Researcher: Which surface does this minibinder cover on its target, bacterial 6-carboxy-5,6,7,8-tetrahydropterin synthase?

The target sequence: MIIRKLFKAEVAHRVAMAYTARCQGVHGHSYKFEVFLTGETQDQAQMLMDFKLLKDKFNNFMDSFDHSLLVWEQDPALVEMAPKLNNRFMILPYNPTAEQMSRHIFQEAEAMGLPIKKVICHETETGYAEFDGSDPIRIDLTKVVFSKQILAEYK

The starting binder: GLEHLSPAGRAAQEEQNRNVAEFTDIITPMMRASFAEYRREHGEDADLYALEQKWLDILRGILDPADYALFLELYRERKAAAAQ

In silico complex, binder last:
């Protein structure tokens, strides 16, 4: 049994290549995330489909992307500026591309003990990235910084 | 509105206003790049007004209300200056 949950986020970010070129950033402000979980039994499948048994933790994490400024730790202008404002931001140890975001979401679900199968991150109508955990490269989740405004919204 | 604040309150508000202005200068080129890319994808039929409103809605959710109000004022000033 595979169960799919859809999340949406309106995001502001600067992709590093656009930062150094003519600011020709990839579209990144309207994302859809498909999160696929595996169910081994009817009871697990019902729990996963209801998603209410996915603790507030995972929903809090997914909601962190919505109306947030995503800042790559190697973007010195935004790293300096974001904490100076009363704003929703995340500082990330990766360039916030669709590929890296899908990896990040997968790893957070895995760390929370969810039976995660794969994540698909849609950056445009036709542009998406998929991560299923087969690639051994991982981000360091301990380096992710959530602004106080995001954390204050957690249930 | 700064004339009704204590000296310490005025200094803090002036610092916050400078932070918002610096943020505006970082974000405005990102928005322009987004508009240019959207136009390349959709040609002269591109609805840049709708895209601009979407960006402003995102930023309204990112910033607190006072910071957003100042950002919007500065953004409009820079937009008007660039049109000349």
């Amino acid at each position: 049994m595979i169960i799919r949950k859809l999340f949406k986020a309106e995001v502001a970010h600067r992709v590093a290549m656009a930062y150094t070129a003519r600011c020709q950033g990839v579209h990144g402000h309207s994302y859809k995330f498909e999160v696929f979980l595996t169910g081994e039994t009817q009871d697990q499948a019902q729990m996963l489909m209801d998603f209410k048994l996915l603790k507030d933790k995972f929903n809090n994490f997914m909601d962190s992307f919505d109306h947030s400024l995503l800042v790559w730790e190697q973007d010195p202008a935004l790293v300096e500026m974001a904490p100076k404002l009363n704003n929703r931001f995340m500082i990330l140890p990766y360039n916030p591309t669709a590929e890296q975001m899908s990896r990040h979401i997968f790893q957070e679900a895995e760390a929370m003990g969810l039976p995660i199968k794969k994540v698909i991150c849609h950056e445009t109508e036709t542009g998406y990235a998929e991560f299923d955990g087969s690639d051994p490269i991982r981000i360091d989740l301990t380096k992710v910084v959530f602004s106080k405004q995001i954390l204050a919204e957690y249930k | 509105g700064l004339e009704h604040l204590s000296p310490a309150g005025r200094a803090a508000q002036e610092e916050q206003n400078r932070n918002v202005a610096e943020f505006t200068d970082i974000i405005t080129p990102m928005m322009r790049a987004s508009f240019a890319e959207y136009r390349r994808e959709h040609g002269e039929d591109a609805d840049l007004y709708a895209l601009e409103q979407k960006w402003l809605d995102i930023l309204r959710g990112i910033l607190d209300p006072a910071d957003y109000a100042l950002f919007l004022e500065l953004y409009r000033e820079r937009k008007a200056a660039a049109a000349q």

Modeller: It covers a short helix, stretches of strand and the neighbouring loops. The binder's first helix lies against the target's Met81, Lys84 and Leu85, and its second crosses Glu10, Ala12 and the segment from His67 to Leu69. Every structure and outcome here is a computed prediction, not a laboratory measurement.

Researcher: What does the binder mutation Glu22Ala do?

Modeller: Predicted binding is much weaker. Glu22, in the first helix, rests against the target's Met81, and with alanine no reliable pose emerges. The long side chain probably supplies coverage that a methyl group cannot.

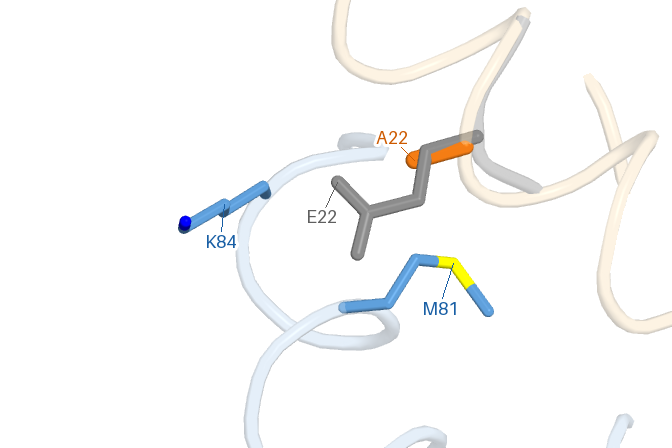
Glu22Ala near the target's Met81 and Lys84, with the old side chain gray, the new one orange and target residues blue. These views use one predicted model apiece and draw its polar contacts as dashes; the text goes by what most predictions agree on, which may be fewer bonds.

Researcher: And Asp64Phe?

Modeller: It underperforms in silico. Asp64, in the loop after the second helix, touches the target's Asn86, and their backbones share a hydrogen bond. The variant has no dependable placement, perhaps because a bulky ring suits this polar turn poorly.

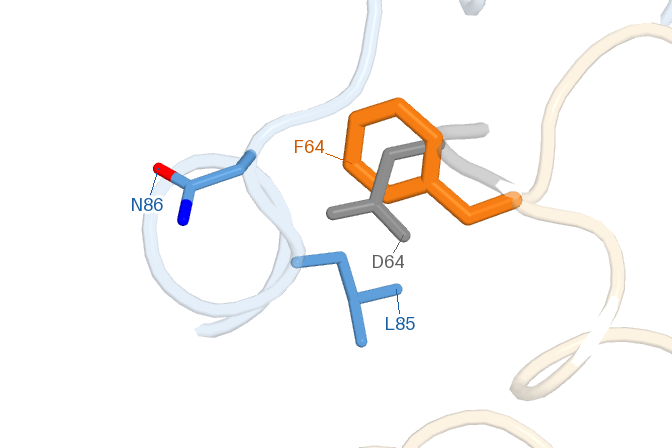
Asp64Phe beside the target's Leu85 and Asn86.

Researcher: How does Met30Tyr/Gly61Asn fare?

Modeller: It is far inferior by the score. Met30, in the first helix, leans on the target's Arg14, while Gly61, in the second, grazes His67 and Arg88. The binding mode becomes uncertain. Both replacements add bulk, but either could be responsible.

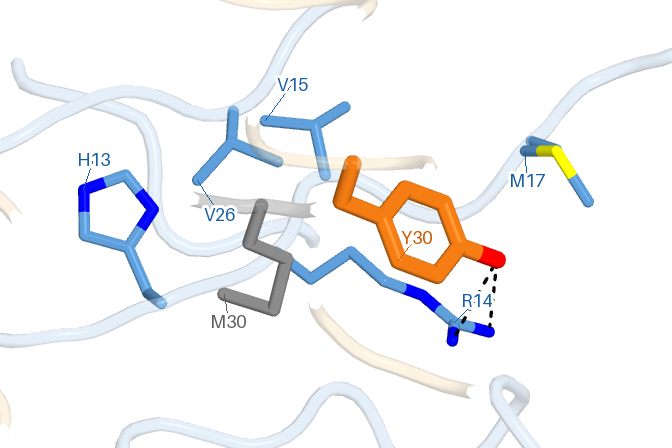
Met30Tyr with the target's His13, Arg14, Val15, Met17 and Val26.

Researcher: What about Ile58Leu/Ile62Ala?

Modeller: The pair is predicted to diminish binding sharply. From the second helix, Ile58 contacts the target's Glu10, and Ile62 covers His67, Ser68 and Leu69 while bonding backbone to backbone with Arg88. No trustworthy pose remains. Altered branching at 58 or lost bulk at 62 might loosen the fit.

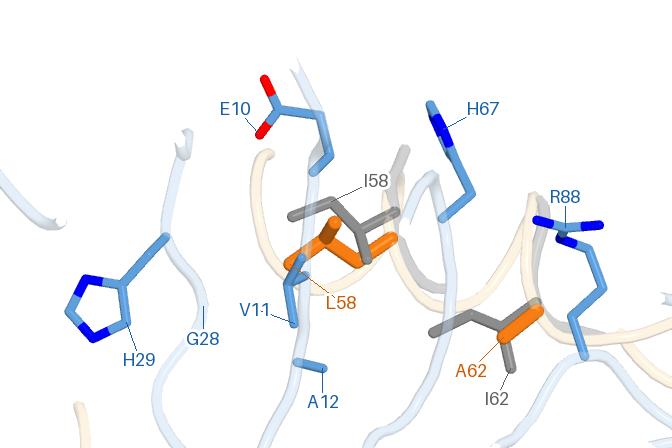
Ile58Leu/Ile62Ala among target residues including Glu10, Ala12, His67 and Arg88.

Researcher: And Phe23Leu/Ile26Val?

Modeller: This greatly underperforms in silico. Both first-helix residues press on the target's Met81, and Phe23 also reaches Leu85. The variant cannot be placed with confidence. Shrinking both side chains plausibly leaves that hydrophobic patch underfilled.

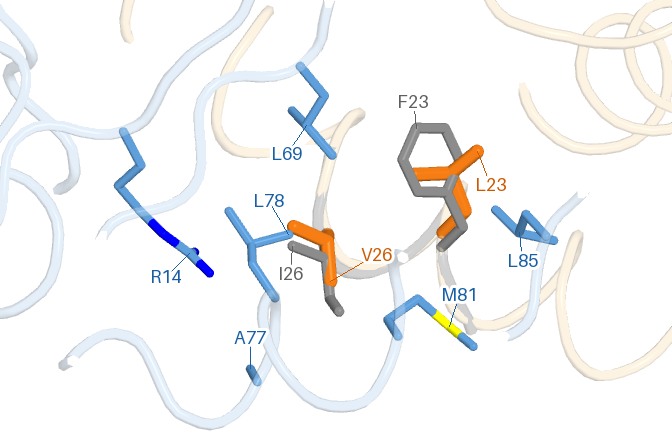
Phe23Leu/Ile26Val laid onto the earlier design's pose, near the target's Leu69, Leu78, Met81 and Leu85.

Researcher: What happens with Phe23Tyr/Ile62His?

Modeller: Predicted binding is far weaker, with no settled pose. Both mutations bring polar groups to nonpolar contacts, one by the target's Met81 and Leu85, the other by Leu69. Burying them may be costly, though their effects cannot be separated here.

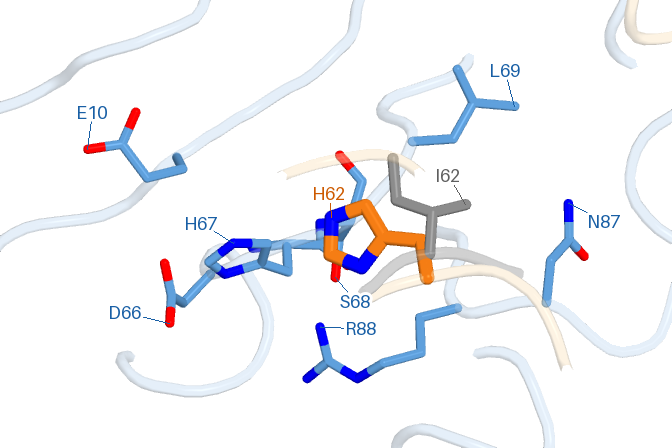
Ile62His laid onto the earlier design's pose, near the target's His67, Ser68, Leu69 and Arg88.

Researcher: How about Ile62Val/Leu63Gln?

Modeller: By the score it is much inferior. Valine trims the side chain facing the target's Leu69, and glutamine replaces a loop leucine that only brushes Leu85, Asn86 and Asn87. The complex is no longer convincingly modelled, and neither mutation can be singled out.

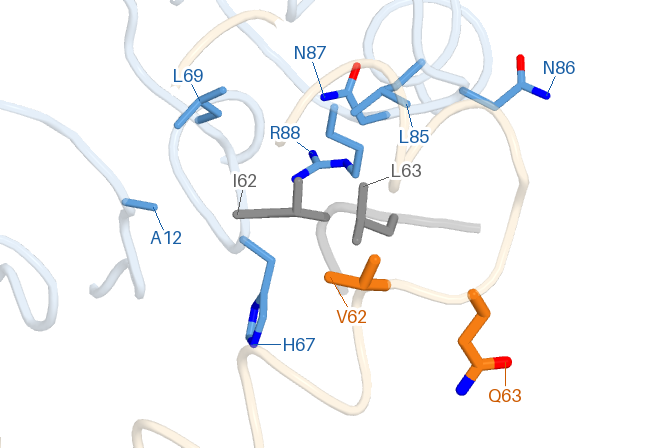
Ile62Val/Leu63Gln near target residues including His67, Leu69, Leu85 and Asn87.

Researcher: And Phe23Leu/Glu41Asp?

Modeller: It is predicted to diminish binding severely, again without a reliable pose. Glu41, late in the first helix, has no consistent target contact here, so suspicion falls on losing the ring against the target's Met81 and Leu85. Aspartate could also destabilize the helix, however. The start remains the best design so far.

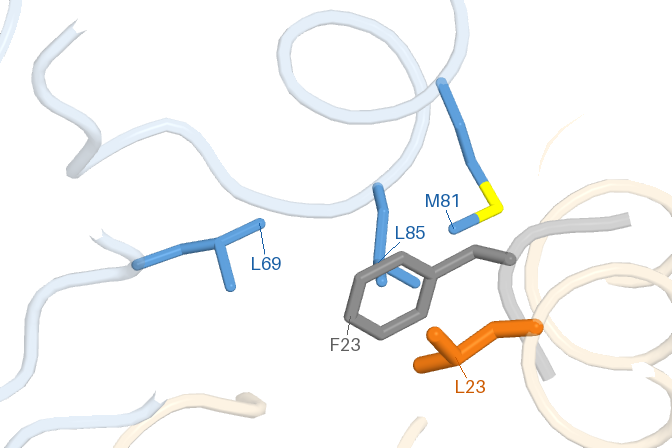
Phe23Leu facing the target's Leu69, Met81 and Leu85.

Researcher: What does Leu70Arg do?

Modeller: It outperforms the start in silico by a wide margin and becomes the best design so far. Neither residue at this third-helix position steadily touches the target, and the binder's Asp64 even loses its backbone hydrogen bond to the target's Asn86. The contacts do not explain the gain.

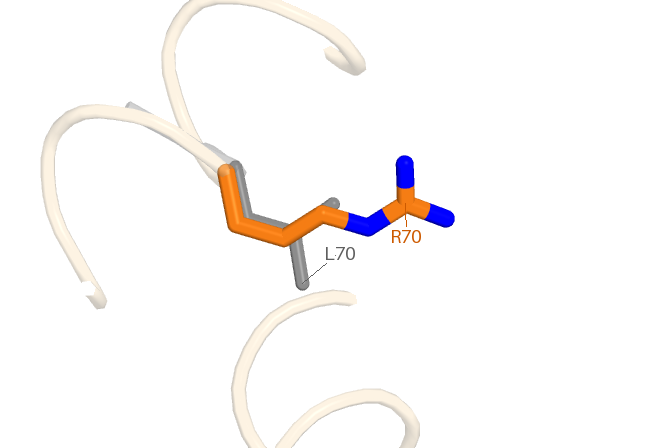
Leu70Arg, with no target residue close enough to be drawn.

Researcher: With that carried forward, what about Trp55Asn?

Modeller: Predicted binding is weaker, so tryptophan stays. Its ring, on the second helix, lies on the target's Ala12, whereas asparagine touches His27 and hydrogen-bonds to the Gly28 backbone. The binder's Ile27, Met30 and Ile58 pick up contacts along that target loop, but its Ile26 leaves the target's Ala77 and Leu78, and Met30 leaves His13. The large ring may help keep the binder seated.

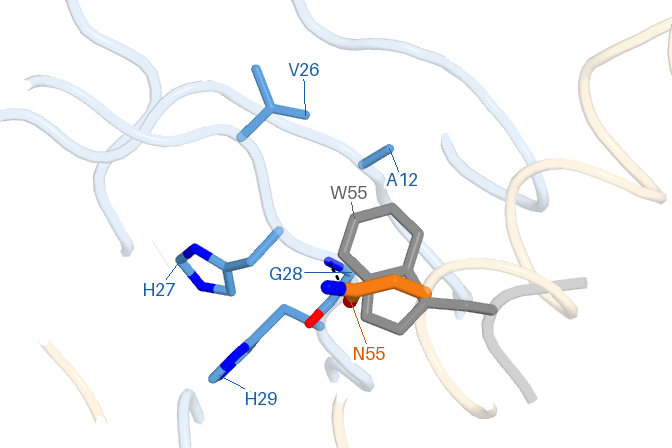
Trp55Asn with the target's Ala12, Val26, His27, Gly28 and His29.

Researcher: And His42Tyr?

Modeller: This is predicted to boost binding, and it joins Leu70Arg in the best design so far. The histidine, at the end of the first helix, has no lasting target contact, while tyrosine reaches the target's Val26. The binder's Met30 also gains the target's Leu78, and its Ser34 and Trp55 form hydrogen bonds to His29. The longer side chain may help settle this edge of the interface.

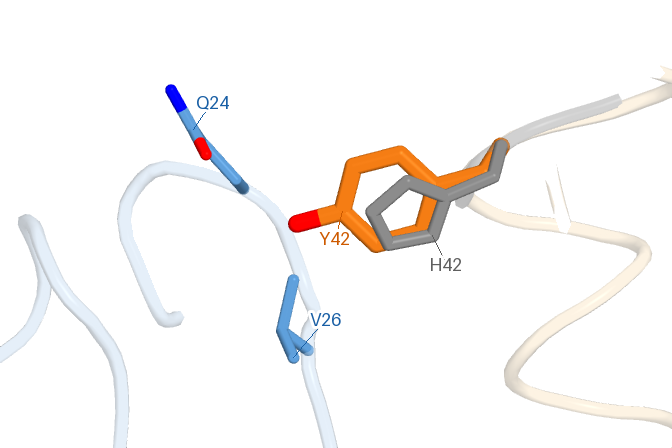
His42Tyr near the target's Gln24 and Val26, with the old binder laid onto the new pose.

Researcher: What does Phe23Tyr do as a single mutation?

Modeller: It underperforms badly in silico and is dropped. The ring still meets the target's Met81 and Leu85. Elsewhere, the binder's Ser34 and Asp57 lose hydrogen bonds to the target's His29 and His67 respectively, and its Glu37 comes off Met17. Accommodating the hydroxyl in a hydrophobic spot may shift the whole binder.

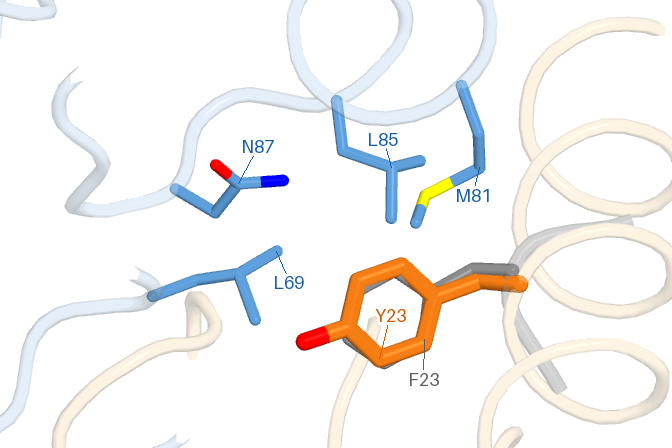
Phe23Tyr with the target's Leu69, Met81, Leu85 and Asn87.

Researcher: How does Val20Leu/Ile62Val fare?

Modeller: It is superior by the score, making it the best design so far. In the first helix, Leu20 sits against the target's Leu85, which valine only skims. Val62 gives up the target's His67 but keeps Ser68, Leu69, Asn87 and the backbone bond to Arg88. The binder's Glu37 and Ile58 lose touch with the target's Met17 and His29 respectively. Fuller coverage of Leu85 could explain the gain, but neither mutation is isolated. Valine at 62 is evidently tolerated here, so the Ile62Val/Leu63Gln result may reflect the glutamine or the different background.

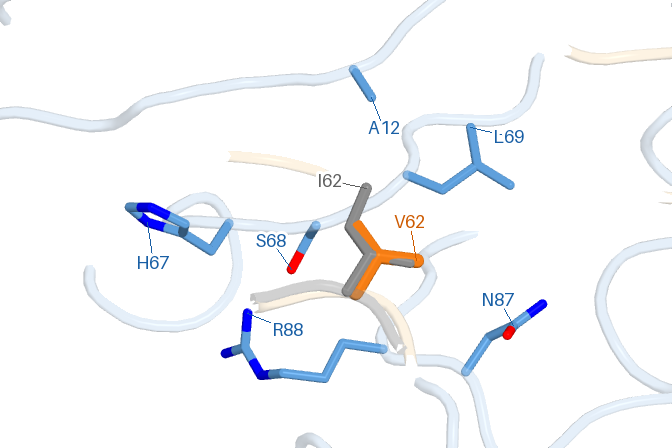
Ile62Val with target residues including His67, Ser68, Leu69, Asn87 and Arg88.

Researcher: From there, what about Gln16Trp?

Modeller: Predicted binding is much weaker. Gln16, in the first helix, only just reaches the target's Leu85, and tryptophan leaves no credible pose. The big ring may not fit at this rim.

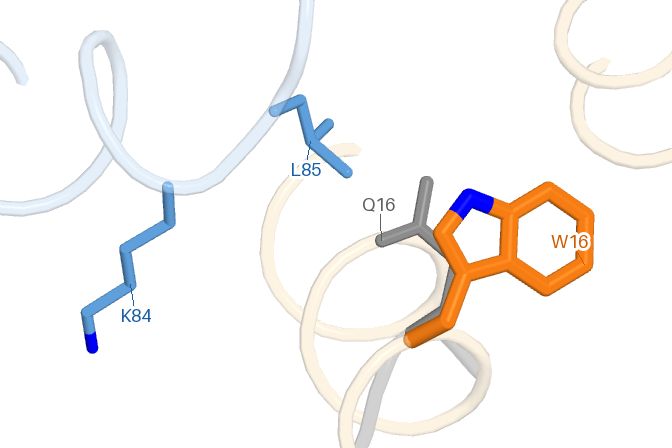
Gln16Trp laid onto the earlier design's pose, near the target's Lys84 and Leu85.

Researcher: And Gly61Asp?

Modeller: It is far inferior by the score. Glycine passes lightly by the target's His67 and Arg88, and with aspartate the placement becomes unreliable. There may be little room for a side chain, which would also fit the step containing Gly61Asn.

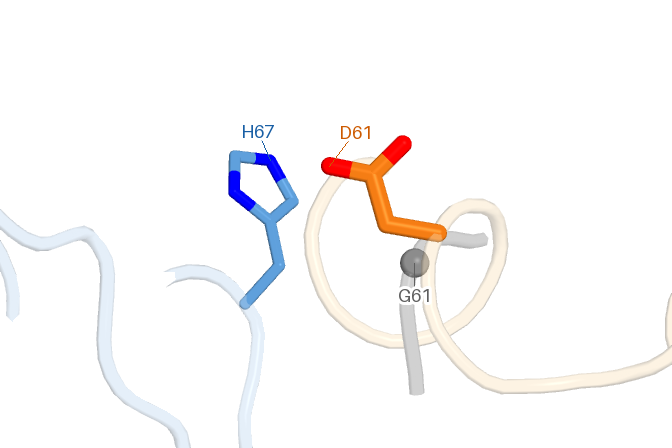
Gly61Asp laid onto the earlier design's pose, beside the target's His67.

Researcher: What does Asp67Asn do?

Modeller: It is predicted to diminish binding and is not kept. The binder's Asp67, in the third helix, makes only glancing contact with the target's Leu85 and Asn86. Asparagine adds a hydrogen bond to the Leu85 backbone, but the target's Lys84 loses its backbone hydrogen bond with the binder's Asn19 and its salt bridge with Glu22. The new bond apparently does not repay those losses.

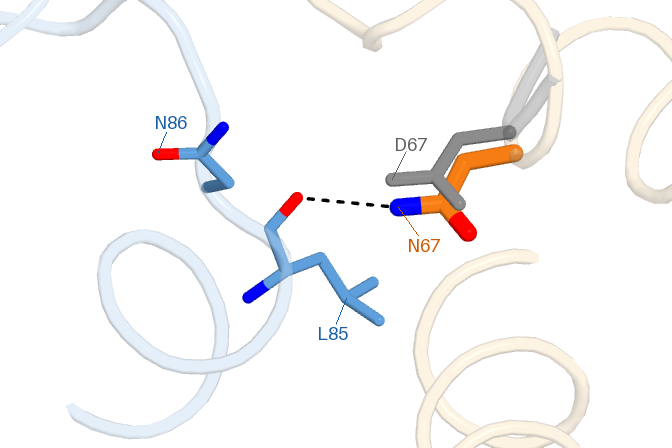
Asp67Asn beside the target's Leu85 and Asn86.

Researcher: Which design is best overall?

Modeller: The one carrying Val20Leu/His42Tyr/Ile62Val/Leu70Arg. It far outperforms the start in silico, and its interface is confidently predicted.

Its sequence: GLEHLSPAGRAAQEEQNRNLAEFTDIITPMMRASFAEYRREYGEDADLYALEQKWLDILRGVLDPADYARFLELYRERKAAAAQ

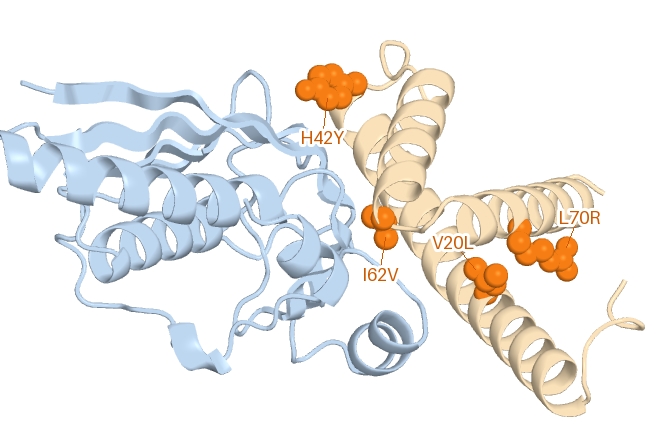
The final complex, with the target pale blue, the binder pale orange and side chains that differ from the start as orange spheres.

Researcher: So what does this target want from a binder?

Modeller: The predictions favor hydrophobic coverage of the target's Ala77, Leu78, Met81 and Leu85, supplied by the binder's Leu20, Phe23, Ile26 and Met30. Beside that patch, Asn19 and Glu22 hold the target's Lys84 through a hydrogen bond and a salt bridge.

On the second helix, they favor a large aromatic at 55 against the target's Ala12 and His29, isoleucine at 58 over the strand, glycine at 61 and a branched nonpolar residue at 62 against Leu69. Around these, the binder's Lys54 pairs with the target's Glu10, Ser34 bonds to His29, and Asp57 to His67. Tyr42 and Arg70 are also favored, although in the final model it is the binder's Glu41 that lies on the target's Val26, and the benefit of Arg70 is unexplained.

The predictions argue against alanine at 22, a hydroxyl on the ring at 23, bulky aromatics at 16 or 64, aspartate at 61, and asparagine at 55 or 67, where a new hydrogen bond comes at the expense of existing contacts.